Engineer: The target is a response regulator receiver domain-containing protein from Flavobacterium.

Target sequence: MVFYADDDGDDLEVFTDIVSGLGRKVMTFSYGDALISQLKNPPPAAGIIFLDINMPLRSGFDILEEIRAAEHWRDLPVVMLSTSDNPDNVKKCMMLGANFYICKSPNFKKLSQSISRALTINWEVFQPSEKEFFCT

Starting nanobody, numbered sequentially: DVQLVESGGGVVQPGGSLRLSCVASGYSIRGLLLGWYRQAPGKEREKVAHINPRRITEYADSAKGRFTISRDESKNTVYLQMNSLRPEDTAAYYCRAERLSEDEDYWGQGTLVTVSS

Here is the predicted structure of the unmutated complex.
């Protein structure tokens, strides 16, 4: 199951359309703590998580940190999906232990390609270099 | 209250080895960015190495190939294995733990490393 947390309802809908179009099941959350609650109470369990950074209550940084602090979720793939291309935000996500960073494109085709790439990578064996971490 | 206590410093001859340890108490190191820094007398504190929660490491150029950072969450400890030590490695070595989501960091009191004949 693909999980996605973002407070922007339009982004949730676009993401759902893309991922469903790729033949994958998706569950969306309007804030980070709803995603955390679902992780604590499977089923469904997450096979990969997408996180927006700017969310109310707790940011995507806070949620990523909590996921990495739990031993049984430490290796769960987490992809950051953000409008920011700020190198400091990218580096911070890498240091917190995210697997990948996608800058949201207003171009639907580019966005679909980036999400598809993240869904097809075998995160059990792939560790991106700093250059490979940021997907544009 | 998070406390970091370094140990393992001492006096060693050039070419020797030391293993530094930093034990955290009051907070789990899981999810934290952990690092080792050093400060020689009269110089600014500089990064030596860091390791993230997924065990991805980064080293200063001066440490690459000689030093190895590691973490053991079961002991709440971060280590620095220092091999092939040189007189210019003489410094106080400090452990740092960073909770990046909150922009919070914690420092140990330091352990002295002296490399001299």

Analyst: All structures and binding effects here are computed, not measured, and may be mistaken.

Engineer: What happens with N52D and R99T in the nanobody?

Analyst: Asn52 in CDR2 hydrogen-bonds to the backbone of target Met94 and touches Met95, while Arg99 in CDR3 forms a salt bridge with target Glu65. Predicted binding is much weaker, with no reliable placement on the target. Aspartate lacks asparagine's hydrogen-bond donor and threonine lacks arginine's charge, so either could be responsible.

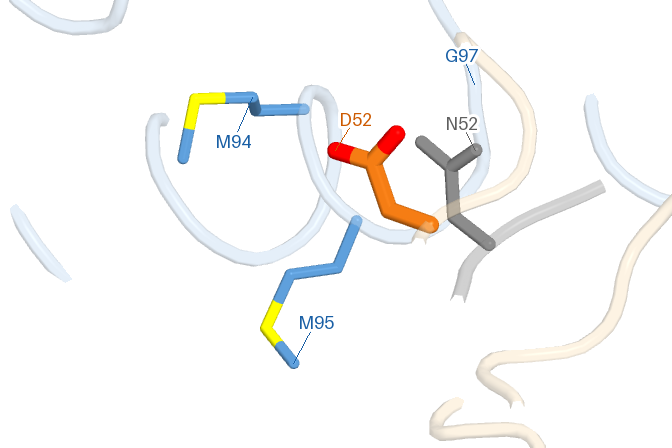
N52D near target Met94, Met95 and Gly97, with the old side chain gray, the new one orange and target residues blue. Dashes in these pictures mark polar contacts in a single prediction; some don't hold up in repeat predictions, and the text doesn't count them.

Engineer: And G31E with L100E?

Analyst: Gly31 in CDR1 grazes target Glu65, Arg68 and Ala69. Leu100 in CDR3 rests against target Met95 and Leu96, its backbone hydrogen-bonding to Glu65 and Lys92. The variant ranks far worse, and its position is uncertain. Two new acids near Glu65, one replacing a hydrophobic contact, are plausibly unwelcome.

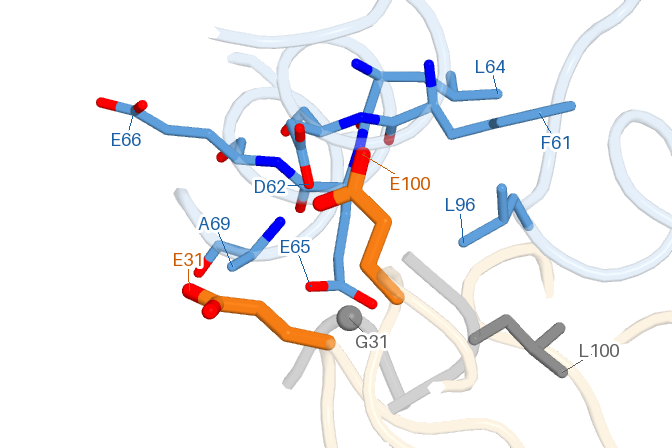
G31E and L100E laid onto the earlier pose, near target Glu65, Ala69 and Leu96.

Engineer: How about P53L and R54Y in CDR2?

Analyst: Pro53 lies against target Arg68 and Leu96. Arg54 touches target Gly97, Asn99 and the like-charged Arg68. Predicted affinity decreases sharply, leaving no trustworthy pose. Losing proline may loosen the loop, or tyrosine may fit poorly.

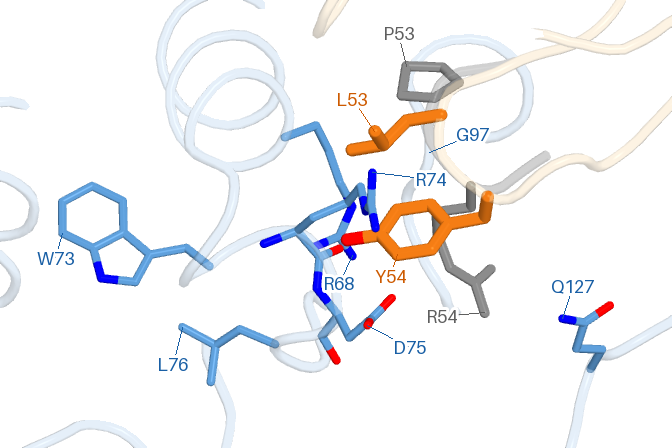
P53L and R54Y laid onto the earlier pose, near target Arg68, Arg74 and Gly97.

Engineer: What do N52T and R99S do?

Analyst: They replace the residues bonded to target Met94's backbone and to Glu65. The pair is predicted to destabilize the complex greatly, and no dependable arrangement emerges. Both side chains are shorter and may fall short of their partners.

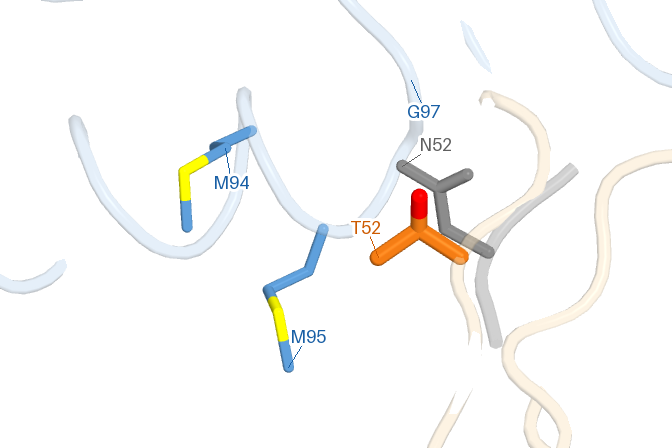
N52T near target Met94, Met95 and Gly97.

Engineer: And N52T alone?

Analyst: This changes only the residue contacting target Met94 and Met95. Predicted binding is weaker. Thr52 still touches Met95, but the Met94 hydrogen bond disappears, as does a salt bridge from binder Glu58 to target Lys91. Asparagine's amide probably suits that backbone better. The milder decline suggests that R99S adds harm in the pair.

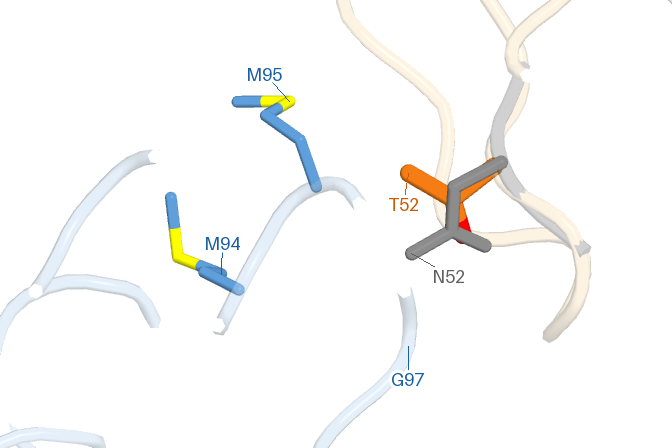
N52T beside target Met94, Met95 and Gly97.

Engineer: What about R30K and G31K in CDR1?

Analyst: Arg30 touches target Ala69 and forms a salt bridge with Glu71, close to the like-charged Arg74. Gly31 skims the target helix around Arg68. This variant ranks far worse and cannot be placed with confidence. Lys31 may crowd that helix, though Lys30 could also contribute.

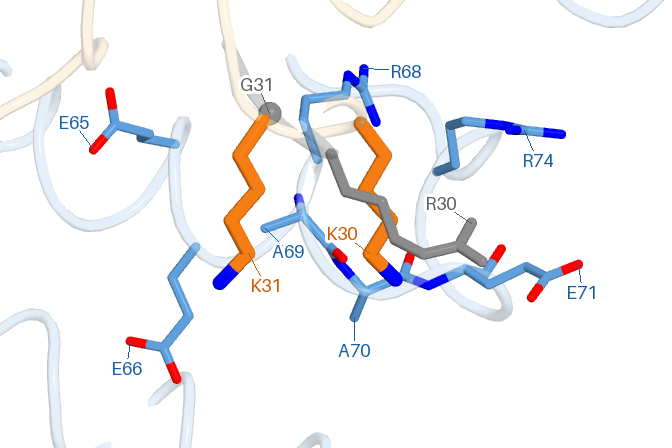
R30K and G31K laid onto the earlier pose, near target Arg68, Ala69 and Glu71.

Engineer: How does N52D fare with L100I?

Analyst: Both original residues touch target Met95, with Asn52 also bonding to Met94 and Leu100 reaching Leu96. The mutations are predicted to diminish binding severely, with no settled pose. Aspartate may face a backbone carbonyl it cannot bond to, and isoleucine branches differently from leucine. Neither is isolated.

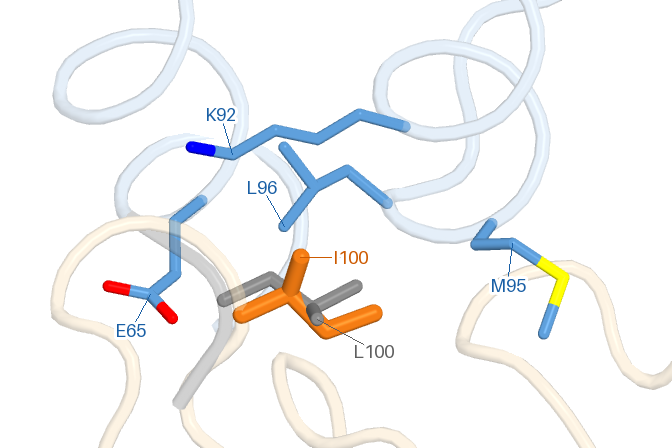
L100I near target Glu65, Lys92, Met95 and Leu96.

Engineer: And S28T in CDR1?

Analyst: Ser28 has no consistent contact with the target. Predicted affinity is essentially unchanged, so the starting design remains the running best. Thr28 makes no lasting contact either. Binder Arg99 loses its salt bridge to target Glu65, suggesting that this bridge alone is not decisive.

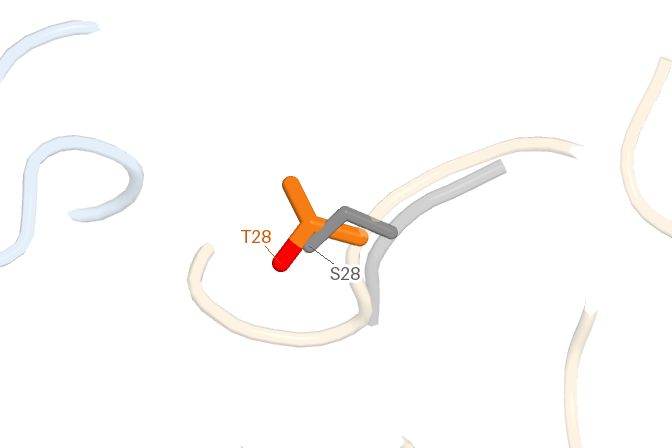
S28T, with no target residue close enough to draw.

Engineer: What comes of G31N and L33M?

Analyst: Gly31 brushes target Glu65, Arg68 and Ala69, and Leu33, also in CDR1, meets target Met95. Predicted binding is far weaker, and the placement is unreliable. Asparagine may be too large for position 31, or flexible methionine may fit less snugly than leucine.

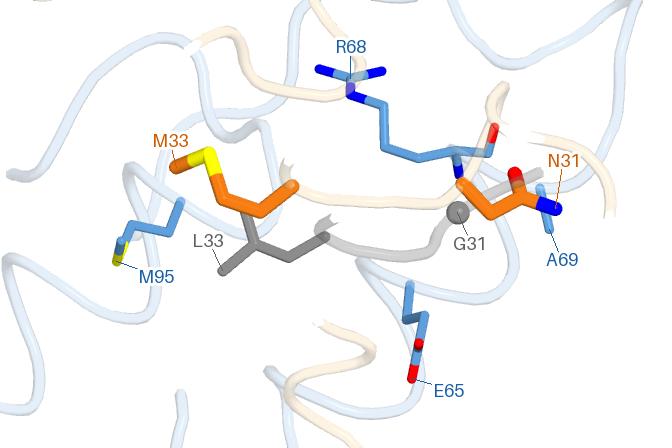
G31N and L33M near target Glu65, Arg68, Ala69 and Met95.

Engineer: What does R54L do?

Analyst: Arg54 lies against target Gly97 and Asn99, with its positive charge beside Arg68. Predicted affinity increases, and this becomes the running best. Leu54 keeps all three contacts, so the likely benefit is covering the same surface without charge repulsion.

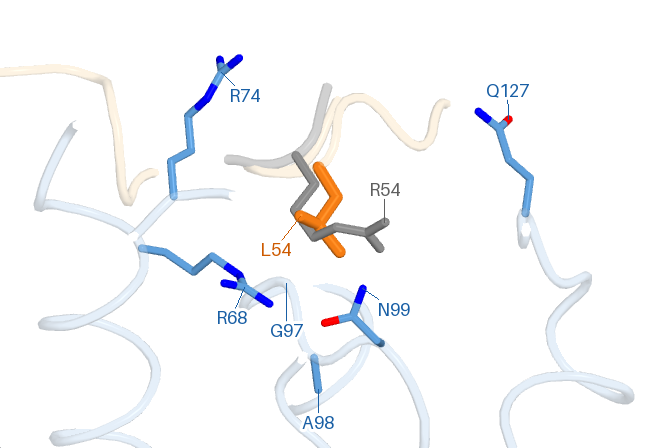
R54L near target Arg68, Gly97 and Asn99.

Engineer: On that design, what about S28T with E102K?

Analyst: Ser28 has no steady partner, and Glu102 in CDR3 sits near target Asp62, acid beside acid. The pair is predicted to boost binding, and both join the running best. Lys102 forms a salt bridge with Asp62, and Thr28 now touches target Ala69. At target Glu65, binder Tyr27 gains a hydrogen bond and Arg99 packs closer, while Leu100 loses its backbone bond. Since S28T alone was neutral earlier, the charge reversal is the likelier cause, though it is not isolated.

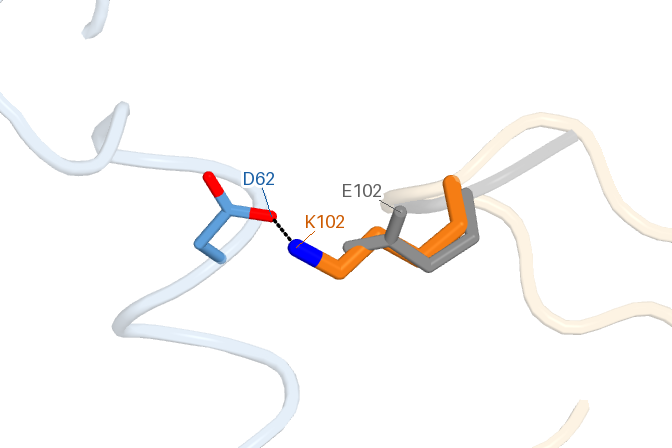
E102K beside target Asp62.

Engineer: And Y27W with L100V?

Analyst: Tyr27 in CDR1 hydrogen-bonds to target Glu65. Leu100 covers target Met95 and Leu96 and bonds to Lys92 through its backbone. The variant ranks worse than the running best. Trp27 finds no stable contact, and Val100 touches its three neighbours without the hydrogen bond. Binder His50 also loses contact with target Met95. The missing hydroxyl and the shorter hydrophobic side chain could both matter.

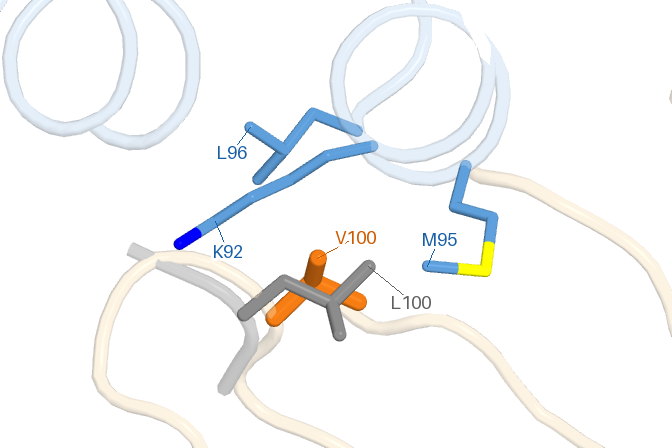
L100V near target Lys92, Met95 and Leu96.

Engineer: How about L100F and S101Q?

Analyst: Leu100 sits on that same patch, while Ser101 touches target Phe61, Asp62 and Glu65, hydrogen-bonding to the last. Predicted affinity decreases greatly. Phe100 keeps the hydrophobic contacts, but its backbone bond moves from target Lys92 to Glu65, and Gln101 bonds to Asp62 instead of Glu65. Binder Tyr27 and Arg99 both lose their hold on Glu65. The added bulk may displace CDR3.

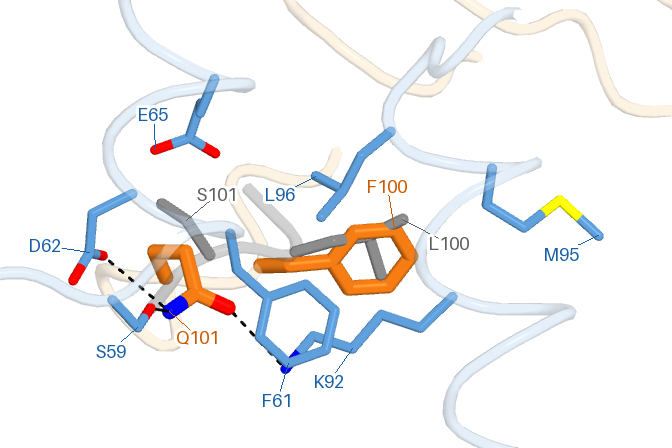
L100F and S101Q near target Phe61, Asp62, Glu65, Met95 and Leu96.

Engineer: What happens with G31A and E58W?

Analyst: Gly31 only grazes the target helix. Glu58 in CDR2 forms a salt bridge with target Lys91 but lies near the like-charged Glu130. Predicted binding is stronger, and the running best takes both mutations. Ala31 nestles against target Arg68 and Ala69, while Trp58 has no persistent contact. Binder Arg30 gains a hydrogen bond to target Ala69's backbone, and binder Pro53 bonds through its backbone to target Arg74 and touches Gly97. A methyl may fill a gap too small for the larger residues tried, but removing Glu58 could also help.

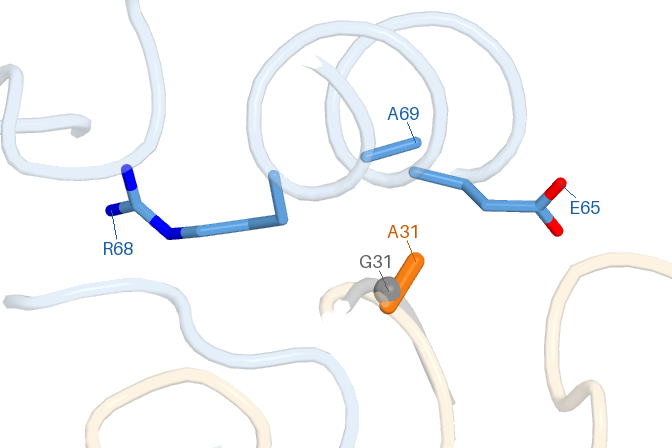
G31A near target Glu65, Arg68 and Ala69.

Engineer: And L54R with S101A?

Analyst: Leu54 contacts target Arg68, Gly97 and Asn99, and Ser101 touches target Phe61 and hydrogen-bonds to Glu65. The variant ranks about the same, so the running best stays. Arg54 keeps those contacts but restores the repulsion, and Ala101 touches Phe61 and Glu65 without the hydrogen bond. The contacts don't explain the tie. Alanine may offset a cost from arginine, or leucine's advantage may depend on its surroundings.

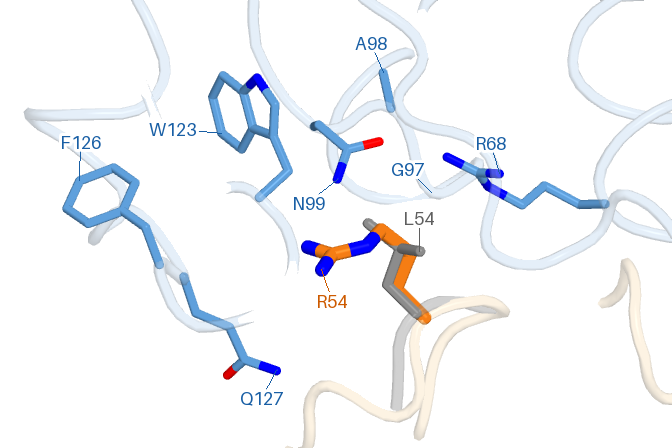
L54R near target Arg68, Gly97 and Asn99.

Engineer: Which design is best overall?

Analyst: The one carrying S28T, G31A, R54L, E58W and E102K. It ranks far better than the start, and its predicted interface is confident.

Final sequence: DVQLVESGGGVVQPGGSLRLSCVASGYTIRALLLGWYRQAPGKEREKVAHINPLRITWYADSAKGRFTISRDESKNTVYLQMNSLRPEDTAAYYCRAERLSKDEDYWGQGTLVTVSS

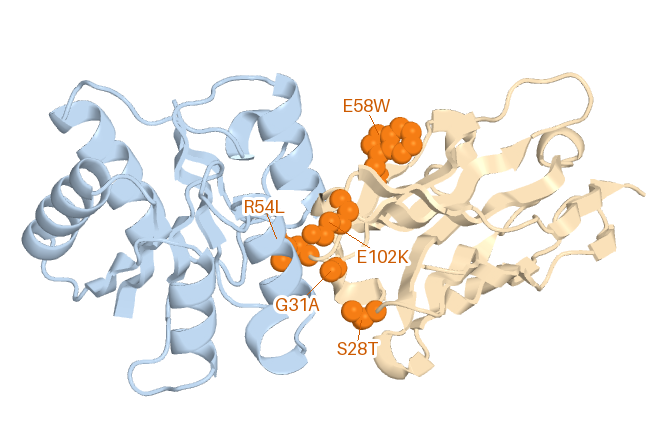
The final complex, with the target pale blue, the binder pale orange and side chains that differ from the start as orange spheres.

Engineer: What does this target want from a binder?

Analyst: The predictions favor hydrophobic cover for target Met95 and Leu96, supplied by binder Leu33, Pro53 and Leu100, with Asn52 bonding to target Met94's backbone. They favor small side chains at binder positions 31 and 101 and, depending on context, leucine at 54 beside target Arg68.

Around these, they favor complementary charges: binder Arg30, Arg99 and Lys102 facing target Glu71, Glu65 and Asp62, and binder Glu73 and Asp103 facing target Arg74 and Lys92. Binder Tyr27 adds a hydrogen bond to target Glu65.

They disfavor replacing binder Asn52, putting anything larger than alanine at 31, and changing Leu100, although the last two rest entirely on paired mutations.